Shaping a minibinder for a YbjN domain-containing protein

The target is a YbjN domain-containing protein from Verrucomicrobiae.

Target sequence: MADSELFSTVCSTFDSNGWNYAQVSGREVIRAGFEAHHTRVELHVQAFEPLAAVSVVAESAHQINDPAKRERLAELVMRVNKTLTIGNFELDWDTGQIMYRATNLFPSPQGVASIIEGLVHNAVGEMDRMAPMESIILSAEGAELAGLKVADLLQRQDLIPEVPSPESKD

Starting minibinder sequence: SKHQRLSAKEQVYIVAYSIFHYLDELFQNADTDEDEITVEVTFRYTDDDGEPAVETYTMTLRKRNRR

Predicted structure:
């Protein structure tokens, strides 16, 4: 099965940036992981050749089967979504997993590398921004969880990442 | 090596993005007559080559539901 021109553009975009990835066998999907400030972001990029569309999906590492925490995560997702220009978060109601999805429709079958780069940047940045807010909810129990003001999480200055320091290598 | 990090410039962009979201939330809750404000953020950082770099980001924040 030959890869589409659109998928070839996805792969060459990653190659040009020096980003390592693995193709899901038999599908026009690649997976990659990025280290961000608060979290490692796992994502996949899928080409939908018949639609001339590319999606980037970032996945939270956390799954929860606690209805009270799921309700608070749902509130977080909806409040964050209201602030977004590109893409949206999703909550799998059955697993409690948060995902970020951004999709672009292209006017041509080859797509545009710089737009695909932008989708990846947004997915990494948004998942990294979500991660500490998600962790606060996941760590809360009982009265703390019930009293948590989710809207205040979006105003927490202490959750803003610091500028990268030189020579920092883990 | 750990080359799966975004570049220093891309990481600075993510920080700028987080700052703008924070400031936008503060602006939405501010008791002010202003319909919009323009915010400029300047970053001084060391790029991936060890050289000093500067990036400036500008965003106009607008009150939601004011029209």
């Amino acid at each position: 099965m030959a890869d589409s021109e659109l998928f070839s553009t996805v792969c060459s975009t990653f190659d040009s940036n020096g980003w390592n990835y693995a193709q899901v066998s038999g599908r026009e999907v690649i997976r990659a992981g990025f280290e961000a400030h608060h979290t490692r972001v796992e994502l996949h990029v899928q080409a939908f050749e018949p639609l001339a569309a590319v999606s980037v999906v970032a996945e939270s590492a956390h799954q929860i089967n606690d209805p009270a925490k799921r309700e608070r995560l749902a509130e977080l997702v909806m409040r964050v979504n209201k602030t977004l220009t590109i893409g949206n978060f999703e909550l799998d109601w059955d697993t409690g997993q948060i995902m970020y999805r951004a999709t672009n429709l292209f006017p041509s079958p080859q797509g545009v590398a710089s737009i695909i780069e932008g989708l990846v940047h947004n997915a990494v940045g948004e998942m990294d921004r979500m991660a500490p807010m998600e962790s606060i909810i996941l760590s809360a129990e009982g009265a703390e969880l019930a009293g948590l003001k989710v809207a205040d999480l979006l105003q927490r200055q202490d959750l803003i990442p610091e500028v990268p320091s030189p020579e920092s290598k883990d | 090596s750990k080359h799966q990090r975004l570049s220093a410039k891309e990481q600075v962009y993510i920080v700028a993005y987080s700052i703008f979201h924070y400031l936008d939330e503060l602006f939405q809750n501010a008791d002010t007559d202003e319909d919009e404000i323009t915010v400029e953020v300047t970053f001084r950082y060391t790029d991936d080559d060890g050289e000093p770099a500067v990036e400036t980001y500008t965003m106009t924040l607008r009150k939601r539901n004011r029209r």

All structures and binding outcomes described here are computational predictions, not measurements.

What does E25Q do to the starting binder, our first template?

Prediction: Binding is expected to stay about the same. On the binder's helix, Glu25 rests against the target's Leu154 and Gln155. Glutamine drops the charge and keeps only the Leu154 contact, so neither the charge nor the other contact seems essential. The template, always the best design so far, is unchanged.

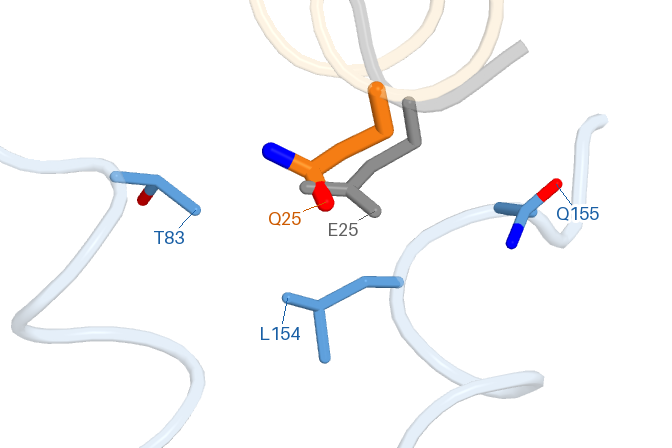
E25Q, with the old side chain in gray, the new one in orange, and target residues Thr83, Leu154 and Gln155 in blue. Dashes in these pictures mark polar contacts in a single prediction; a bond that most other predictions lack is treated as absent in the text.

What happens with S18H/M59F?

Prediction: This design is predicted to bind far better. Ser18, on the binder's helix, only grazes the target's Arg129, Ile160 and Pro161. Histidine packs against all three and against target Asp128, to which it also hydrogen bonds. Binder position 59, in the second strand, makes no lasting target contact before or after. Filling the space around position 18 is the likelier explanation, though neither substitution is tested alone. Both enter the template.

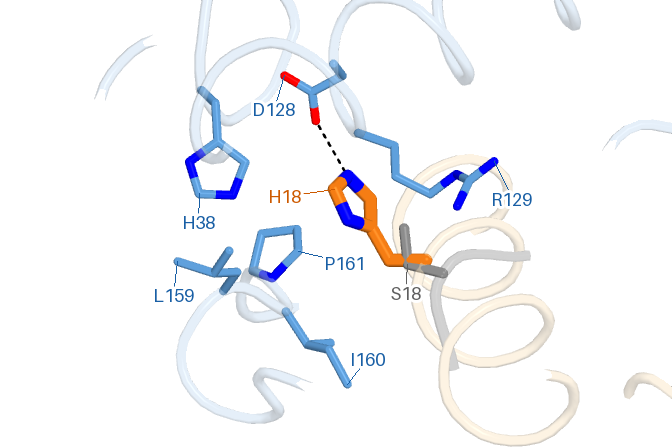
S18H among target residues Asp128, Arg129, Ile160 and Pro161.

How does R5W/N29D fare?

Prediction: Predicted binding is far weaker, and the binder can no longer be placed reliably on the target. In the template, loop residue Arg5 forms a salt bridge with the target's Glu35, while helix residue Asn29 just brushes target Gln155. Tryptophan cannot make that salt bridge, which may contribute, but either substitution could be responsible. Neither is kept.

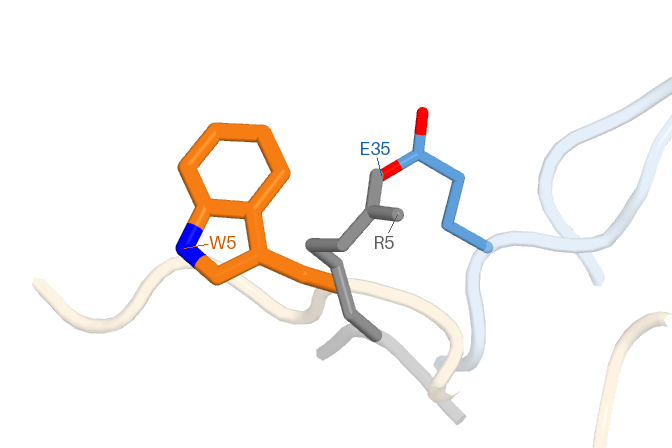
R5W laid onto the template's pose, beside the target's Glu35.

Does the charge reversal R44E matter?

Prediction: Predicted affinity hardly moves. Position 44 lies in the binder's first strand, where arginine and glutamate alike only skim the target's Val163. Its charge probably has little to act on across the interface, and the template keeps Arg44.

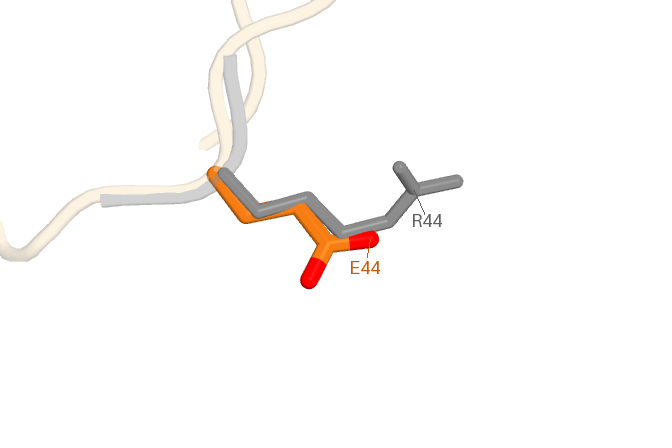
A close-up of R44E on the binder.

What follows from Q11H/V15M?

Prediction: The pair is expected to hurt badly, leaving no dependable model of the complex. Both positions are on the binder's helix. In the template, Gln11 makes a backbone hydrogen bond with the target's His37 and touches its Pro164, while Val15 nestles among target His37, Pro161 and Val163. A ring or a longer chain may crowd this region, though the two effects cannot be separated. The design is set aside.

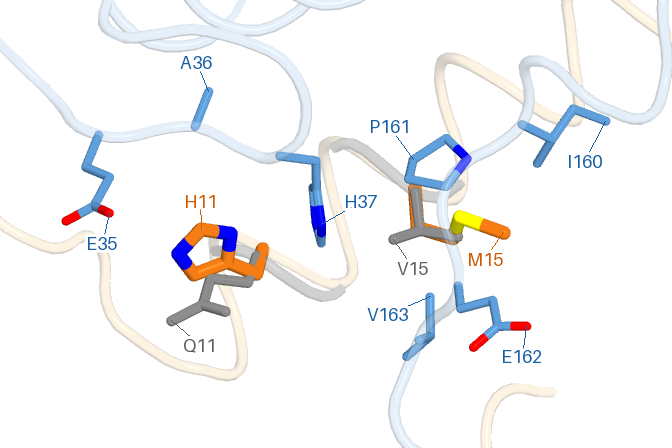
Q11H and V15M, with target residues including His37, Pro161 and Val163.

Where does A8F/H18D leave the binder?

Prediction: It is predicted to bind worse. On the binder's helix, Phe8 gains packing against the target's Pro164. Asp18 forms a salt bridge with target Arg129 but loses histidine's contacts with target Asp128 and Ile160. A carboxylate may be poorly suited to a site that holds an acid as well as a base, although Phe8 could share the blame. The template keeps Ala8 and His18.

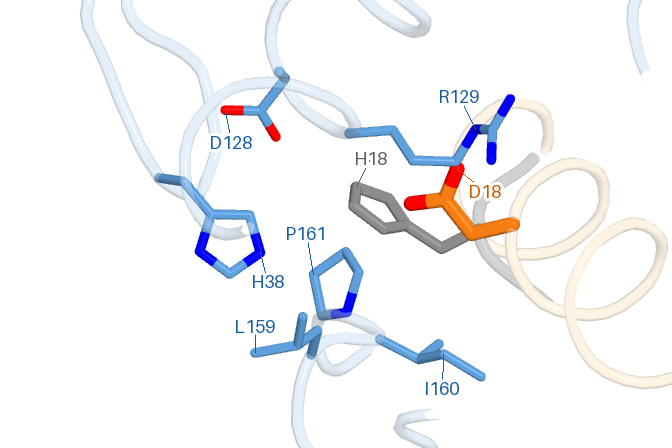
H18D beside the target's Asp128, Arg129, Ile160 and Pro161.

What is the effect of H3Q/Y22S?

Prediction: Predicted affinity is much lower. The binder's Tyr22 reaches from the helix across target Gln155, Arg156, Gln157 and Ile160, hydrogen bonding to Gln157, whereas serine reaches only Ile160. In the binder's opening loop, Gln3 trades histidine's contacts with target Gly33, Phe34 and Arg40 for packing on Glu35. Both substitutions remove a ring that covers target surface, which plausibly explains the drop. Neither goes forward.

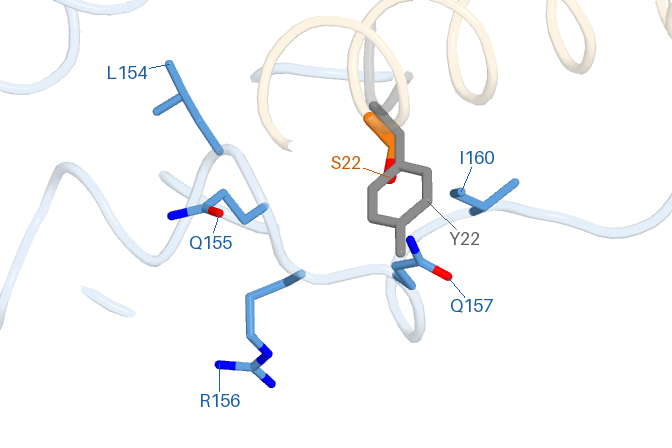
Y22S with target residues Gln155, Arg156, Gln157 and Ile160.

How does the binder respond to H21D?

Prediction: This substitution is predicted to impair binding severely, and no trustworthy bound arrangement emerges. His21, on the binder's helix, hydrogen bonds to the target's Glu126 and leans on its Arg129. Aspartate would probably replace that hydrogen bond with repulsion between two acids. His21 stays.

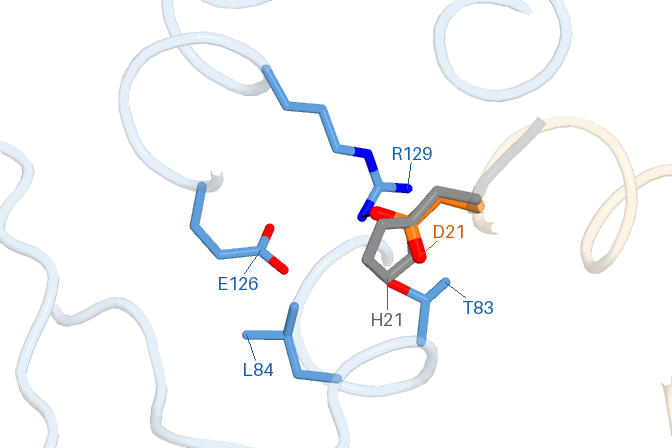
H21D near the target's Thr83, Leu84, Glu126 and Arg129.

What about I14L/V15M?

Prediction: Predicted binding is weaker. On the binder's helix, Leu14 keeps isoleucine's contacts with target His37 and Asp128 and adds Ala36, but loses Val124 and Gly125. The binder's Met15 lets go of target His37, and its Glu10 shifts a hydrogen bond from target His121 to Trp19. Both new residues are hydrophobic, so shape is the likely problem. V15M also appears in the earlier Q11H design, but never alone. The template is unchanged.

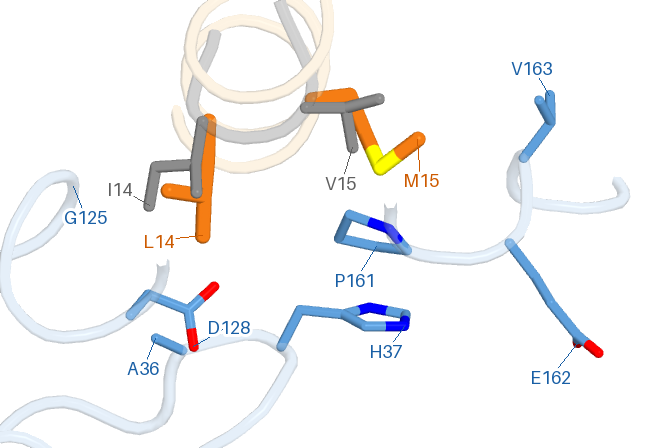
I14L and V15M among target residues Ala36, His37, Gly125, Asp128, Pro161 and Val163.

Does H3Y/E10Q shift the balance?

Prediction: The design is predicted to bind about as well as the template. In the binder's loop, Tyr3 keeps histidine's partners and adds the target's Val41 and Glu42, hydrogen bonding to the latter. On the helix, Gln10 removes a negative charge near target Glu117 but loses the hydrogen bond to target His121. The binder's Tyr45 and Thr46 also lose contacts with the target's tail. Gains and losses may cancel, and the pair is not adopted.

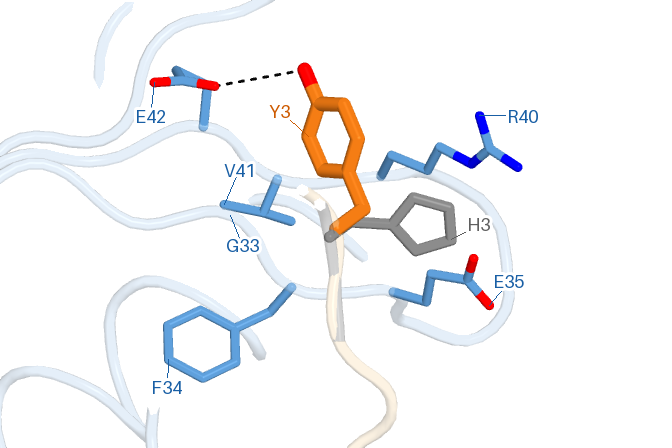
H3Y alongside the target's Gly33, Phe34, Arg40, Val41 and Glu42.

What does H21W bring?

Prediction: It is expected to hurt. Tryptophan preserves the hydrogen bond to the target's Glu126 and the contact with its Arg129, and even adds packing on its Thr83 and Leu84. Elsewhere, the binder's Tyr45 and Thr46 lose their hold around target Val163 and Pro164. The bulky ring may nudge the binder, but the same losses are tolerated in H3Y/E10Q, so the contacts do not fully explain the result. His21 remains.

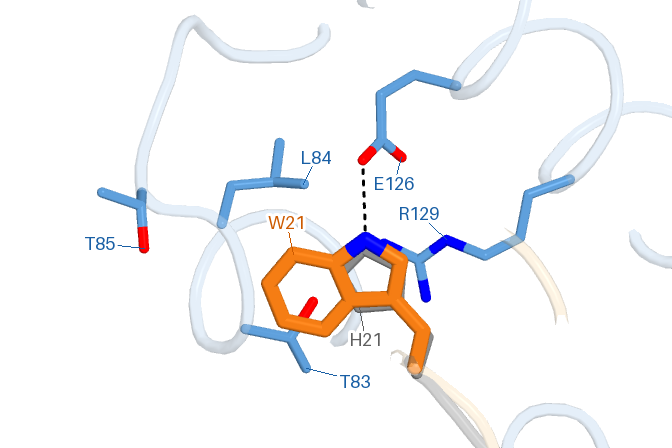
H21W with target residues Thr83, Leu84, Glu126 and Arg129.

How does Y13L compare with the template?

Prediction: Predicted affinity is higher. Tyr13, on the binder's helix, makes only glancing contact with the target's His121 and Asn122, while the smaller leucine settles against His121. Nearby, the binder's Tyr17 moves from target Gly125 and Glu126 toward Asn122, and its His21 gains a hydrogen bond to target Arg129. Leucine may let the helices of binder and target fit together more comfortably. Y13L joins the template.

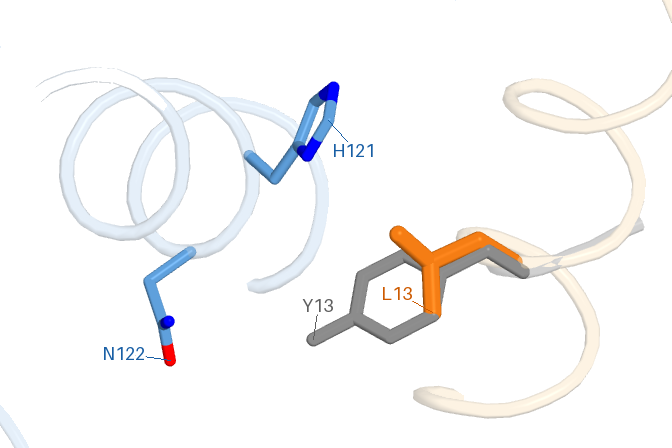
Y13L next to the target's His121 and Asn122.

What comes of F43M/T46F?

Prediction: Modelled binding is essentially unchanged. In the binder's first strand, Met43 touches the target's Val163 just as phenylalanine does. Phe46 gives up threonine's hydrogen bonds to the backbone of target Pro164 and Ser165, and instead lies against Ser165 and Pro166. This looks like an even trade of polar contacts for packing, and neither substitution is retained.

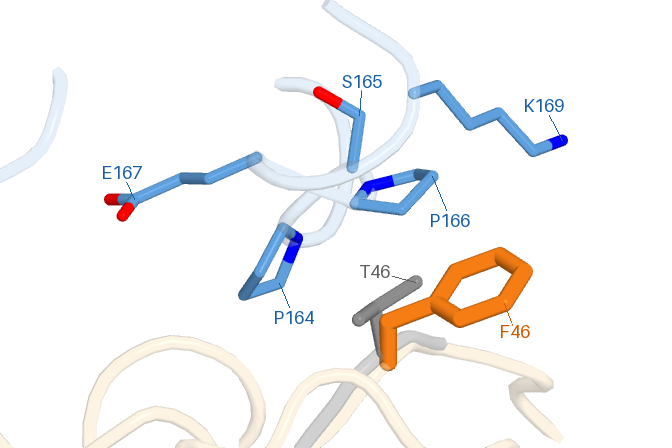
T46F near target residues Pro164, Ser165 and Pro166.

What happens with Y17M/F43L?

Prediction: The pair is predicted to improve binding. The binder's Tyr17 packs against and hydrogen bonds to the target's Asn122. Methionine loses that bond but lies along target Asn122, Gly125 and Glu126, and a flexible chain may suit the shallow surface over a glycine. In the binder's strand, Leu43 keeps the contact with target Val163, while Thr46 gains one with target Pro166. Neither substitution can be credited alone, and both enter the template.

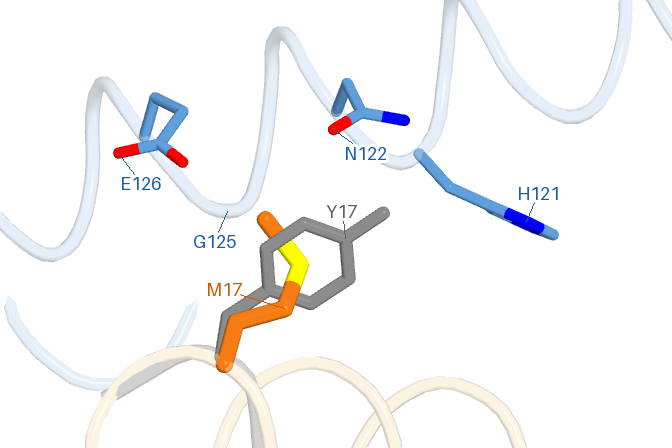
Y17M beside the target's His121, Asn122, Gly125 and Glu126.

Does Q4N/E25Q make a difference?

Prediction: Predicted affinity stays level. In the binder's loop, Asn4 preserves glutamine's packing on target Trp19, Asn20 and Phe34 and its hydrogen bonds to the target backbone, adding another to Asn20. The binder's Lys2 gains contacts as its His3 loses some, and Gln25 still rests on target Leu154. Either amide seems able to serve at position 4. The template stays as it is.

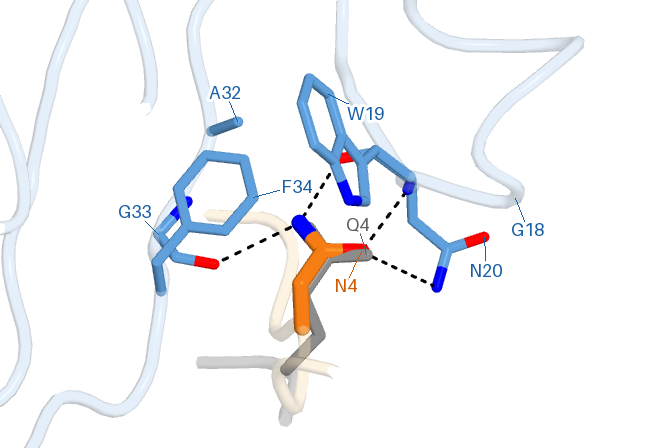
Q4N among target residues Trp19, Asn20, Gly33 and Phe34.

How does H21R fare?

Prediction: This design is predicted to bind worse. The template's His21 hydrogen bonds to both Glu126 and Arg129 of the target. Arginine gains a salt bridge with Glu126 and a hydrogen bond to the backbone of target Thr83, but brings its positive charge close to Arg129. Taken with aspartate and tryptophan, this suggests that the site prefers a modestly sized, neutral hydrogen bonding partner between its opposite charges. His21 is kept.

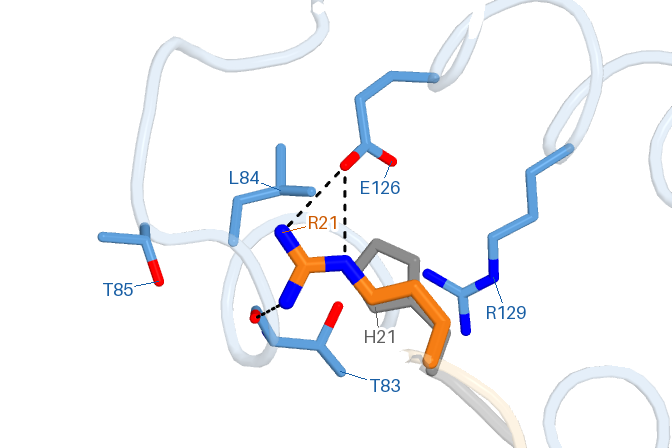
H21R with the target's Thr83, Leu84, Glu126 and Arg129.

What is the effect of V12T/R64E?

Prediction: Little change in binding is expected. On the binder's helix, Thr12 loosens valine's packing on target Val163 and Pro164, while Ala8 picks up a contact with Pro164. In the binder's closing loop, Arg64 lies against target Lys82 and Thr83, whereas glutamate scarcely reaches Lys82. The lost contacts appear peripheral, and the opposite charges yield no salt bridge. The pair is left out.

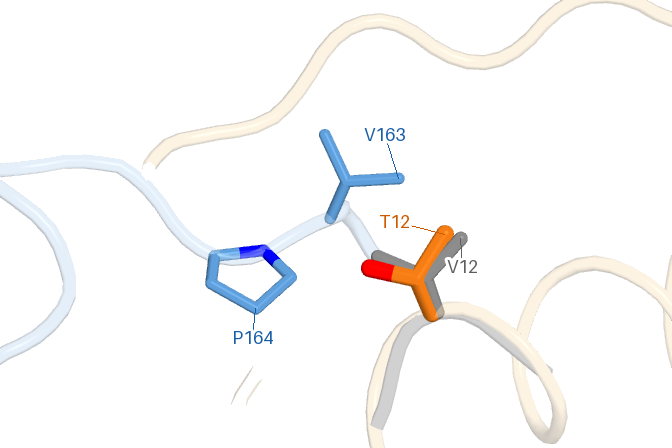
V12T next to target residues Val163 and Pro164.

Where does H3F/Y22L lead?

Prediction: Predicted binding is on a par with the template, which is retained. The binder's Phe3 loses histidine's hydrogen bond to target Glu42 but covers the same residues plus Val41. Its Leu22 still packs against target Gln155, Gln157 and Ile160, without tyrosine's Arg156 contact or hydrogen bond to Gln157. Set beside H3Q/Y22S, this suggests that covering the surface matters more here than those hydrogen bonds.

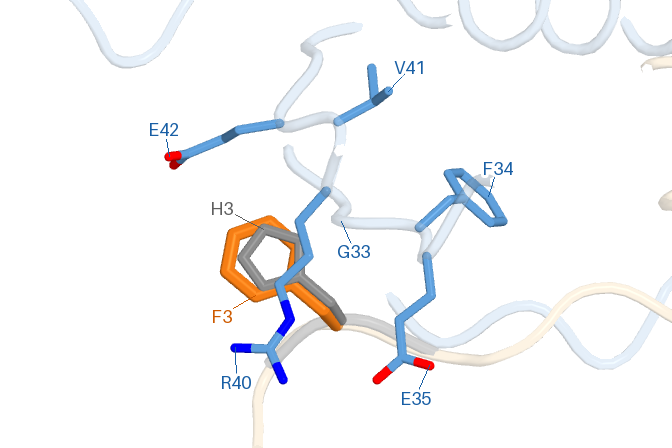
H3F alongside target residues Gly33, Phe34, Arg40, Val41 and Glu42.

What does M17L do?

Prediction: It is expected neither to help nor to hurt. Leucine on the binder's helix keeps methionine's contacts with the target's Gly125 and Glu126 and loses the one with Asn122. Either aliphatic side chain seems adequate for this patch, and Met17 stays.

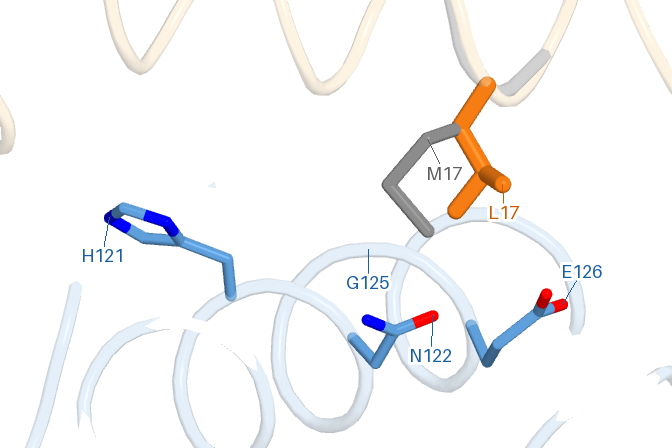
M17L near the target's His121, Asn122, Gly125 and Glu126.

The best design overall carries Y13L/Y17M/S18H/F43L/M59F. Its complex is modelled with confidence, and it is predicted to bind far better than the starting binder.

Final sequence: SKHQRLSAKEQVLIVAMHIFHYLDELFQNADTDEDEITVEVTLRYTDDDGEPAVETYTFTLRKRNRR

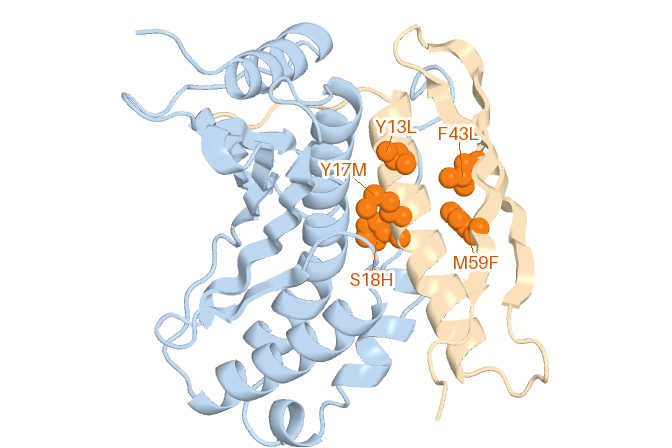
The whole final complex, with the target in pale blue, the binder in pale orange and the side chains that differ from the start as orange spheres.

For this target, the predictions favor a binder helix lying between the target's His121 to Arg129 helix and its Ile160 to Pro164 loop. Histidine is the preferred residue among those tried at binder positions 18 and 21, where it can pack and hydrogen bond among target Glu126, Asp128 and Arg129. Aliphatic side chains suit the neighboring turns of the binder: leucine at 13, methionine or leucine at 17 and, judging from paired substitutions, the branched Ile14 and Val15.

Around that core, the favored binders have a ring at position 3, an amide at 4, a sizeable side chain such as tyrosine or leucine at 22, and a hydrophobic residue at 43 against target Val163. Keeping the binder's Arg5 looks prudent, while charge seems to matter little at its positions 25, 44 and 64. The predictions argue against charge or great bulk at binder position 21 and, less directly, against an acid at 18, methionine at 15, and stripping the packing from 3 and 22 together.